# Nanobody side chains against the Microcin-D immunity protein

The site on the gammaproteobacterial Microcin-D immunity protein posed a problem of mixed chemistry. Its largely helical surface set the acids D7, D20, E21 and D24 among the nonpolar F8, P25, I27 and A28, so a binder had to cover greasy patches while accommodating nearby charges. All structures and outcomes here were computed, and none was measured in an assay.

Target sequence: MSKKLIDFARNFIASNIDADEFADPYIAMWKAERNARQLTIDGPDVDEASSSLFCLADSYNPDVRREEYELDDNALRTGVKATLEKFNLLHNV

Starting nanobody (VHH): EVQLVESGGGLVQPGGSLRLSCAASGRTDDTDFMGWFRQAPGKGRELVASIGSLDGPTYYPDSVEGRFTISRDNAKRMVYLQMNSLRAEDTAVYYCAALGLEESDEFKYYWGQGTQVTVSS

Predicted structure:
Amino acid sequence: MSKKLIDFARNFIASNIDADEFADPYIAMWKAERNARQLTIDGPDVDEASSSLFCLADSYNPDVRREEYELDDNALRTGVKATLEKFNLLHNV
Amino acid sequence: EVQLVESGGGLVQPGGSLRLSCAASGRTDDTDFMGWFRQAPGKGRELVASIGSLDGPTYYPDSVEGRFTISRDNAKRMVYLQMNSLRAEDTAVYYCAALGLEESDEFKYYWGQGTQVTVSS
């Protein structure tokens, strides 16, 4: 289940999905897995990665008047890629 | 492939209600989620409701929580959005969307053509 969240993030950094199409749906799917207690099924590293991605998605704001702590499209995409790199999840294994 | 057709948009007064319908055809049982996005002029698309595949839960952002309800009739291949207590800021084109996982591990969005909702006194 959490592998779907990682795959969705991979599609986002590959530019197949816009930030507006990624951020809130990621939050929705992440909360669905949390509520079903499925976030830990794929192990602690995937659990930690998916939660880090949730925090990034939650900080995304497409409005040009966004607060300084909020992310635009490029900052979100950069953070997601860095997170996947940190956990060695850029590619399927 | 998935084809989506929205209906039910229109003009309504503040505080009013509308029910949007989305008729799905094609391979809808492969989608990971279905939902409704809206787009006001000059803005990006905003998710307003989603419902997960099979027995998945619903999700709503804070802006519509308690006012909008998504539901699904799998036998009729329909997804509905009940919108209550409508406000001027809900004015937008509403799109039905499905997110499916292709065999190549690529996610693909399928979009309807959109239906206009206008909330105005």

Residues are numbered sequentially along each chain, without an antibody numbering scheme. Every swap was made in the binder, and each variant was compared with the parent sequence, meaning the best design up to that point.

## Y59->F + Y109->F

The binder's Y59, in CDR2, rested on the target's I27 and A28. Y109, in CDR3, lay against the target's E21 and hydrogen-bonded to its backbone. The double mutant was classified as strongly affinity-reducing in the prediction. No reliable pose emerged. Both rings had lost their hydroxyls, and the bond to E21 was a likely casualty, though the swaps were not separated.

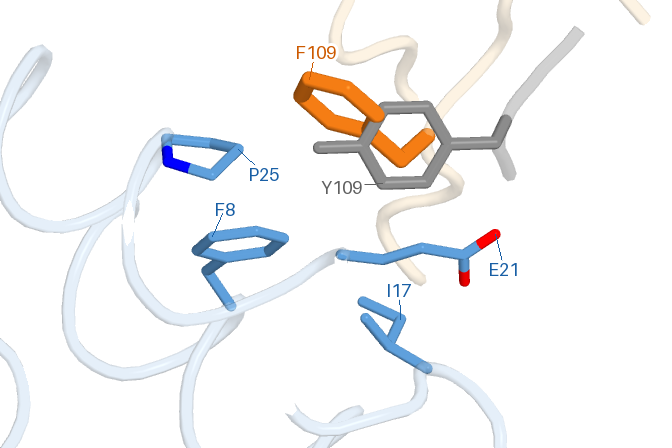
Y109->F near the target's F8, I17, E21 and P25, with the old side chain gray, the new one orange and target residues blue. The close-ups each come from a single predicted structure, whose polar contacts are dashed; the text goes by what most predictions agree on, which may be fewer bonds.

## F33->N + F107->Y

F33, in CDR1, touched the target's P25. F107, in CDR3, covered the target's D7, F8 and N11, with a backbone hydrogen bond to N11. As far as predicted binding went, the pair was highly detrimental. The complex could not be modelled with confidence. Either swap could have been responsible, since both added polar groups at packing positions.

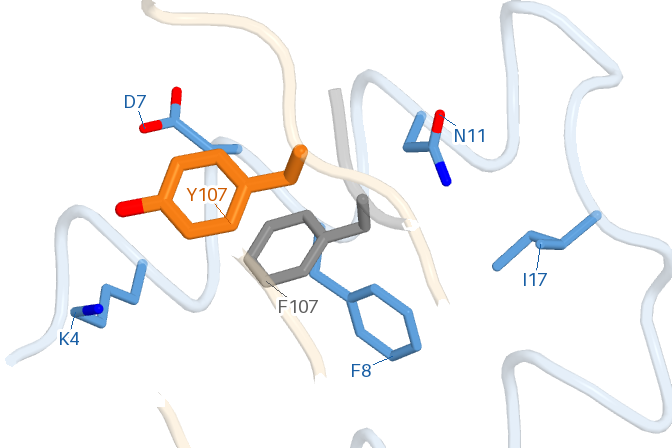
F107->Y with the target's K4, D7, F8, N11 and I17.

## Y109->R

Y109 supplied both packing and a backbone contact at the target's E21. With arginine in its place, the binder was predicted to bind far worse. Its placement became uncertain. A positive charge might seem suited to glutamate, but a flexible chain probably could not reproduce the fit of a flat ring with a hydroxyl at its tip.

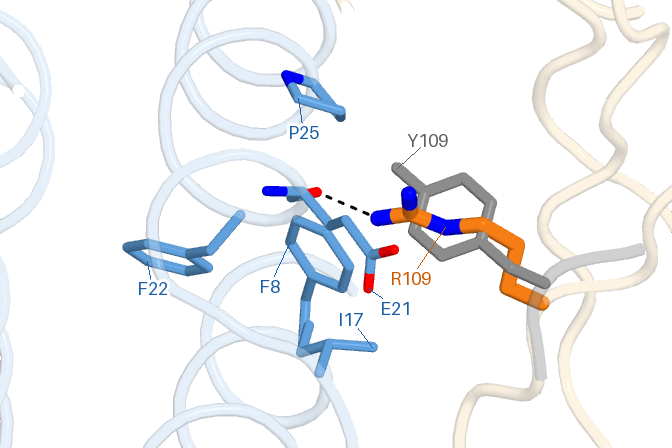
Y109->R with the target's F8, I17, E21, F22 and P25.

## L99->F

The CDR3 residue L99 packed against the target's F8. In terms of modelled binding, phenylalanine made the binder inferior to the parent sequence. No dependable pose was found. The swap kept the position nonpolar, so the larger, stiffer ring may simply have been hard to fit.

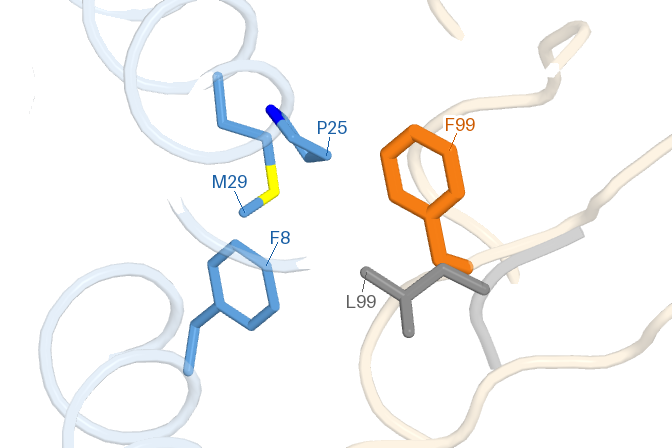
L99->F with the target's F8, P25 and M29.

## Y109->E

This swap put an acid in place of the tyrosine that lay on the target's E21 and bonded to its backbone. The mutant was classed as sharply lowering predicted affinity. It had no well-defined pose. Glutamate lacked both the ring and a hydrogen-bond donor, and repulsion from E21 may have added to the cost.

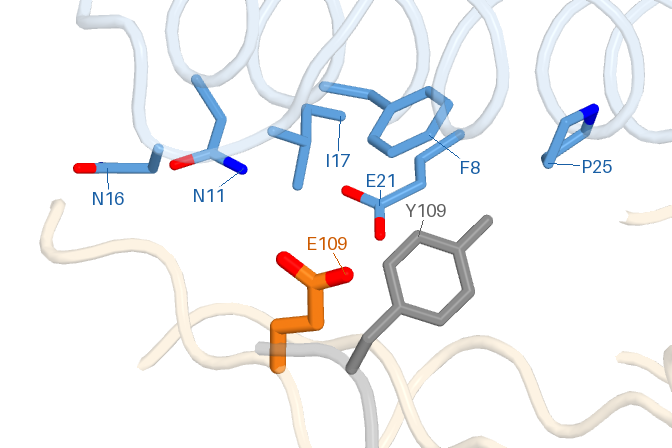
Y109->E with the target's F8, N11, N16, I17, E21 and P25.

## D105->H

D105, in CDR3, made a backbone hydrogen bond to the target's N11. For predicted binding, histidine was beneficial, and this variant became the parent sequence. H105 kept the same bond, so the contacts did not explain the gain. Removing a negative charge near the target's D7 may have helped.

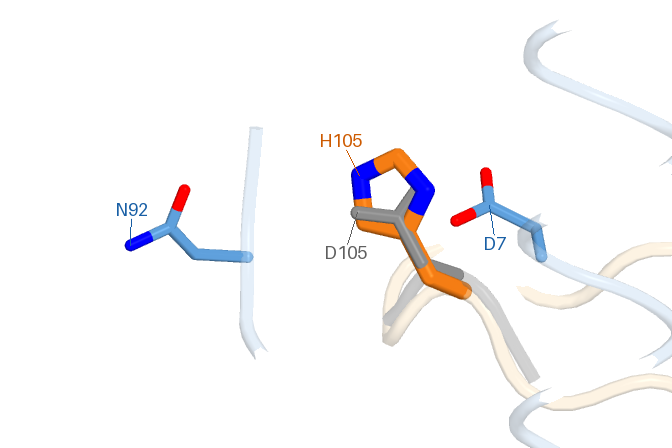
D105->H with the target's D7 and N92.

## Y109->N

Asparagine replaced the tyrosine that packed and hydrogen-bonded at the target's E21. With this swap, the binder was expected to bind much more weakly. No trustworthy pose resulted. An amide can donate a hydrogen bond, but this short one probably lacked tyrosine's reach and packing surface.

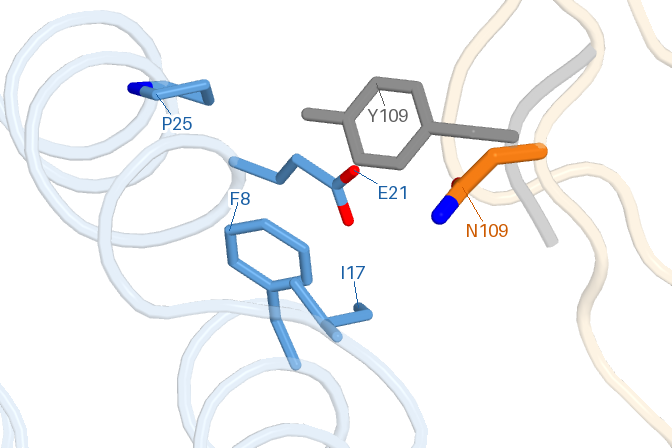
Y109->N laid onto the parent's pose, with the target's F8, I17, E21 and P25.

## Y59->V

The ring of Y59 lay across the target's I27 and A28. Valine left the binder far inferior to the parent sequence in computed binding. The model settled on no clear arrangement. Nonpolar character alone seemed insufficient, perhaps because a short, branched side chain could not reach the helix.

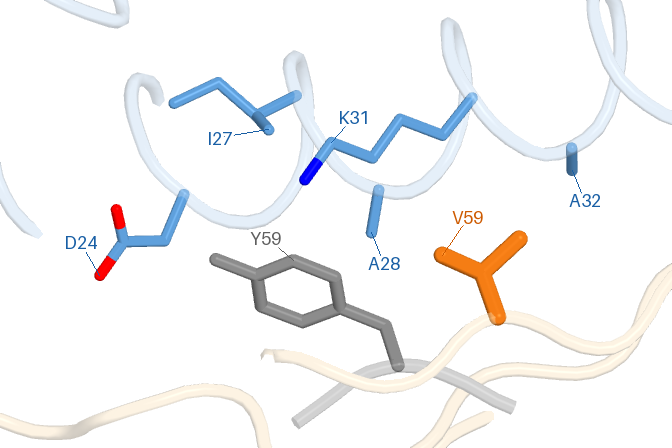
Y59->V with the target's D24, I27, A28, K31 and A32.

## Y59->F + F107->T

Y59 contacted the target's I27 and A28, while F107 spanned the target's D7, F8 and N11. The prediction classified this mutant as affinity-reducing.

F59 kept the packing on I27 and A28. T107 touched F8 and N11 and hydrogen-bonded to N11, but no longer reached D7. The binder's L101 gained contacts with the target's K4, F8 and M29, which apparently did not make up for the smaller side chain, although neither swap was isolated. That F59 could still pack hinted that Y109->F had been the more damaging half of the earlier pair.

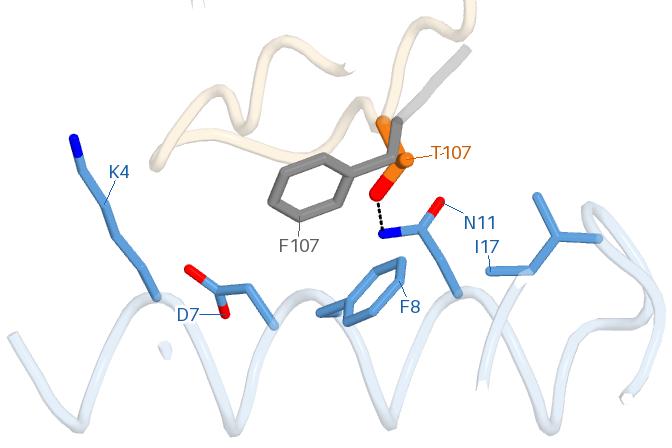
F107->T with the target's K4, D7, F8, N11 and I17.

## F33->Y

F33 sat against the target's P25. Adding a hydroxyl to its ring was very detrimental to predicted binding. The variant could not be placed reliably. The position may have had no room for a longer side chain, or no partner for a buried polar group.

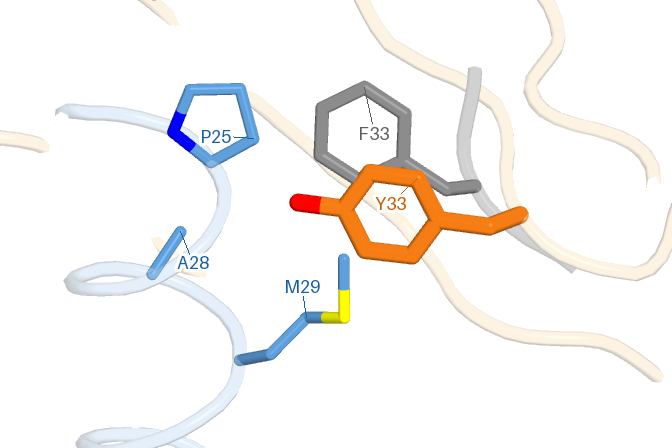
F33->Y with the target's P25, A28 and M29.

## Y59->R

Arginine replaced the tyrosine covering the target's I27 and A28. With it in place, the binder was predicted to bind worse.

The pose shifted. R59 packed on the target's D24 and I27 and formed salt bridges with its D24 and D58. The binder's F33 and S50 also picked up D24, and its F37 met E21. However, the binder lost the packing of L47 on P25 and of P57 on A32, along with the hydrogen bond from H105 to N11. The new ion pairs seem to have cost more elsewhere than they returned.

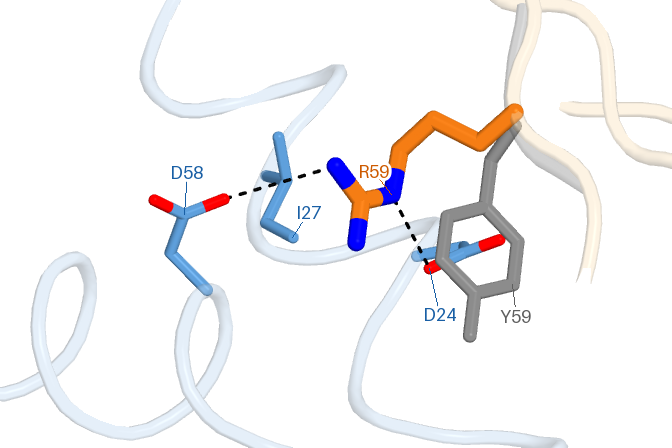
Y59->R with the target's D24, I27 and D58, the old binder laid onto the new pose.

## F107->R

F107 packed along the target's D7, F8 and N11. In predicted binding, arginine put the variant well below the parent sequence. No credible pose was obtained. Although D7 offered a possible charge partner, the loss of a nonpolar ring against F8 probably mattered more.

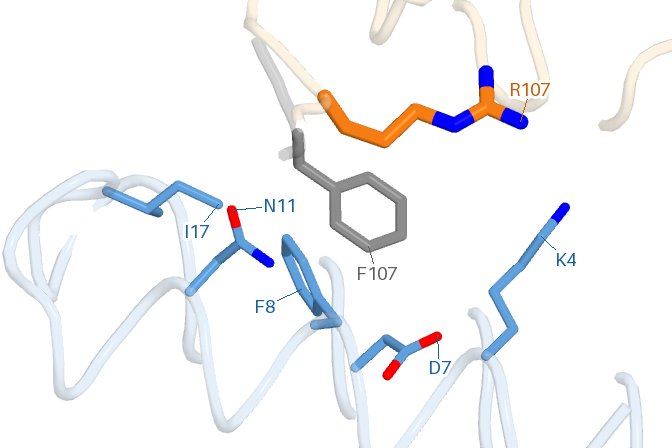
F107->R laid onto the parent's pose, with the target's K4, D7, F8, N11 and I17.

## Y109->H

Histidine offered a different ring where tyrosine met the side chain and backbone of the target's E21. This mutant was classified as greatly reducing computed affinity. Its pose was unresolved. Even an aromatic hydrogen-bond donor did not suffice, which suggested that tyrosine's exact length and geometry mattered.

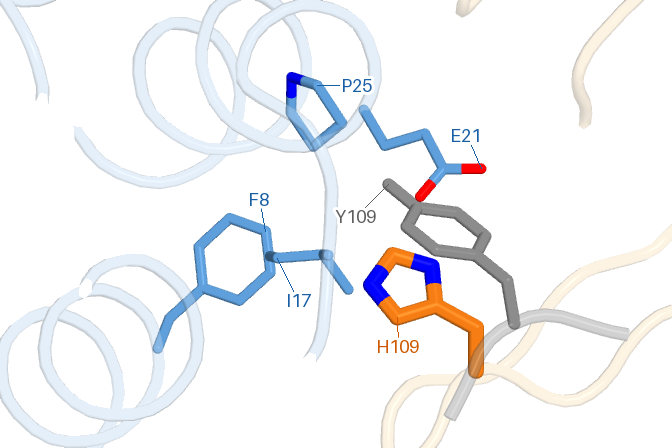
Y109->H with the target's F8, I17, E21 and P25.

## E106->Y + F107->H

In CDR3, E106 only grazed the target's N11 and N16, whereas F107 lay on its D7, F8 and N11. For modelled binding, the combination was severely detrimental. No convincing complex formed. A smaller, more polar ring at the closely packed position 107 was the likelier cause, but the tyrosine could not be excluded.

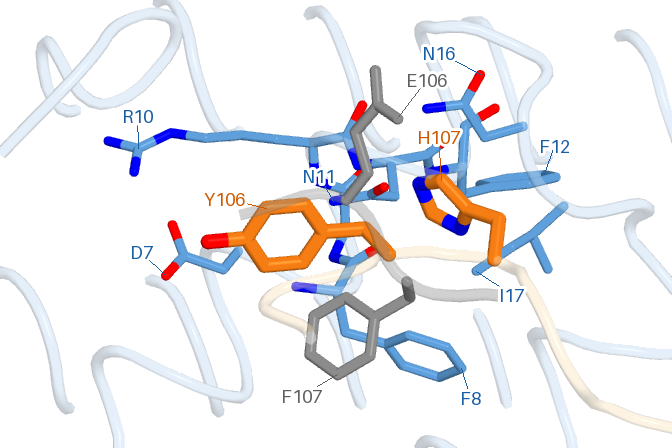
E106->Y + F107->H laid onto the parent's pose, with target residues including D7, F8, N11 and N16.

## E106->R

This swap reversed the charge of a residue that merely brushed the target's N11 and N16. With arginine there, the binder was predicted to bind better, and the variant became the parent sequence. R106 itself hardly touched N11, but the binder's H105 now packed on the target's D7. A small adjustment of the loop, or a better charge match to the acidic surface, could have accounted for the gain.

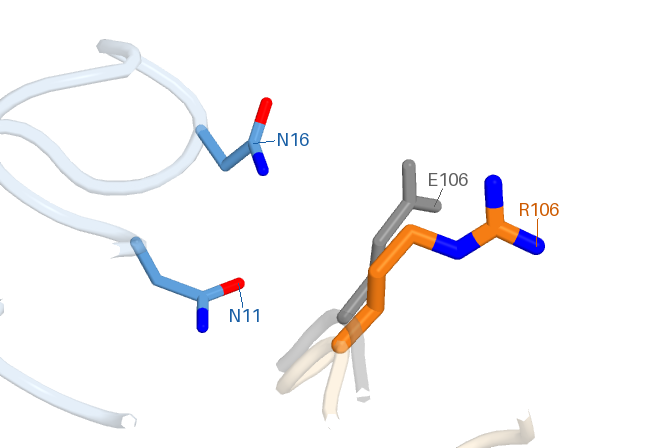
E106->R with the target's N11 and N16.

## T31->I + F33->A

In CDR1, T31 had no persistent target contact, and F33 by now touched the target's P25 and M29. In predicted binding, the pair made the binder superior to the parent sequence, and both swaps were carried forward.

Neither new residue held a lasting contact. Instead, the binder's L47 gained a backbone hydrogen bond to the target's D24, and its W111 gained a hydrogen bond to E21. The binder's D32 stopped packing on K4, and its L99 left M29. Removing the ring may have let the framework settle against the target, consistent with the predicted cost of the bulkier tyrosine, but neither swap was tested alone.

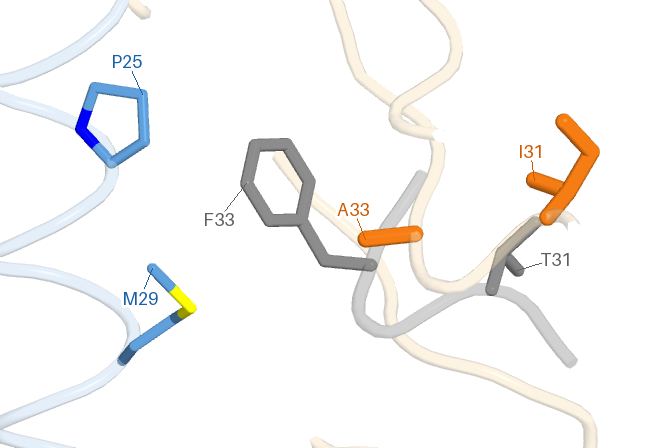
T31->I + F33->A with the target's P25 and M29.

## P57->T + F107->G

P57, in CDR2, rested on the target's A32. F107 now covered the target's K4, D7, F8 and N11 and retained its backbone bond to N11. The mutant's predicted classification was strongly affinity-reducing. It lacked a reliable pose. Glycine removed the whole ring, and replacing proline may also have loosened CDR2.

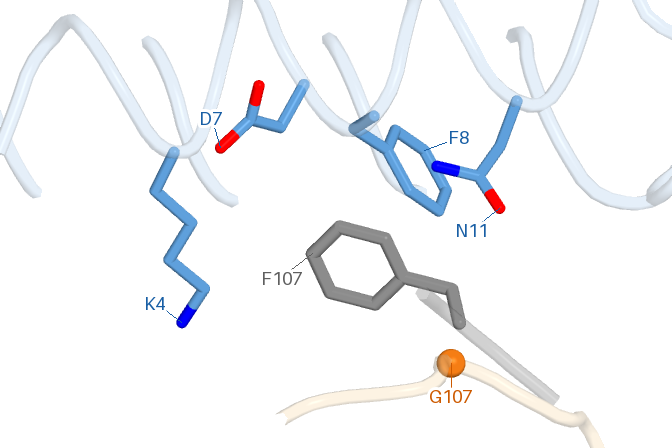
F107->G laid onto the parent's pose, with the target's K4, D7, F8 and N11.

## R106->K + F107->N

R106 made only glancing contact with the target's N11, beside the broad packing of F107 on K4, D7, F8 and N11. As far as computed binding went, these swaps were highly detrimental. The binder's position was left uncertain. Lysine preserved the charge, so exchanging the ring for a small amide was the more probable cause.

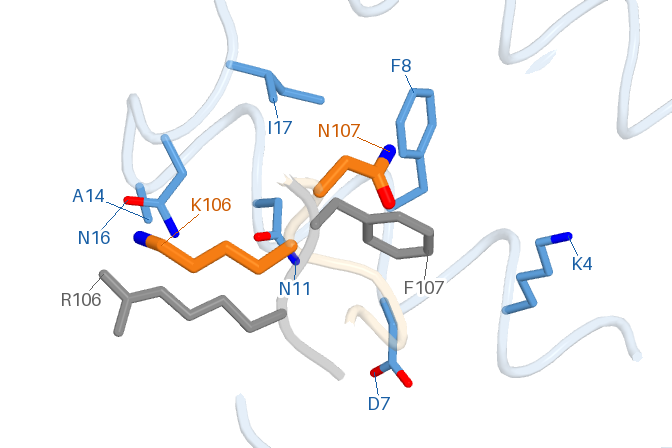
R106->K + F107->N laid onto the parent's pose, with target residues including K4, D7, F8 and N11.

## The resulting design and what the target favored

The best design carried T31->I + F33->A + D105->H + E106->R. It had a confidently modelled interface and was predicted to bind far better than the starting nanobody.

Final sequence: EVQLVESGGGLVQPGGSLRLSCAASGRTDDIDAMGWFRQAPGKGRELVASIGSLDGPTYYPDSVEGRFTISRDNAKRMVYLQMNSLRAEDTAVYYCAALGLEESHRFKYYWGQGTQVTVSS

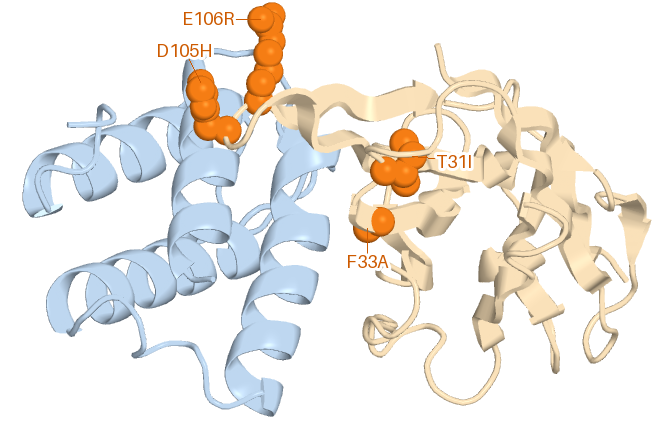
The whole final complex, with the target pale blue, the binder pale orange and side chains that differ from the start as orange spheres.

The predictions favored three aromatic anchors on the binder: tyrosine at 109 for the target's I17 and E21, phenylalanine at 107 for its K4, D7, F8 and N11, and a tyrosine ring at 59 for its I27 and A28. Leucine at 99 suited the target's F8 better than phenylalanine did.

Around these anchors, the binder's framework residues F37 and L47 covered P25, L47 also bonded to D24, and W111 bonded to E21. Salt bridges joined the binder's D32, K43 and R45 to the target's K4, D63 and D18/E21, respectively. None of these binder positions was varied.

The predicted gains came from the edges: histidine and arginine in place of the acids at 105 and 106, and alanine at 33 together with isoleucine at 31. The predictions argued against adding bulk at 33 or 99, shrinking the anchors, or trading their rings for charged side chains, even where a target acid lay close by.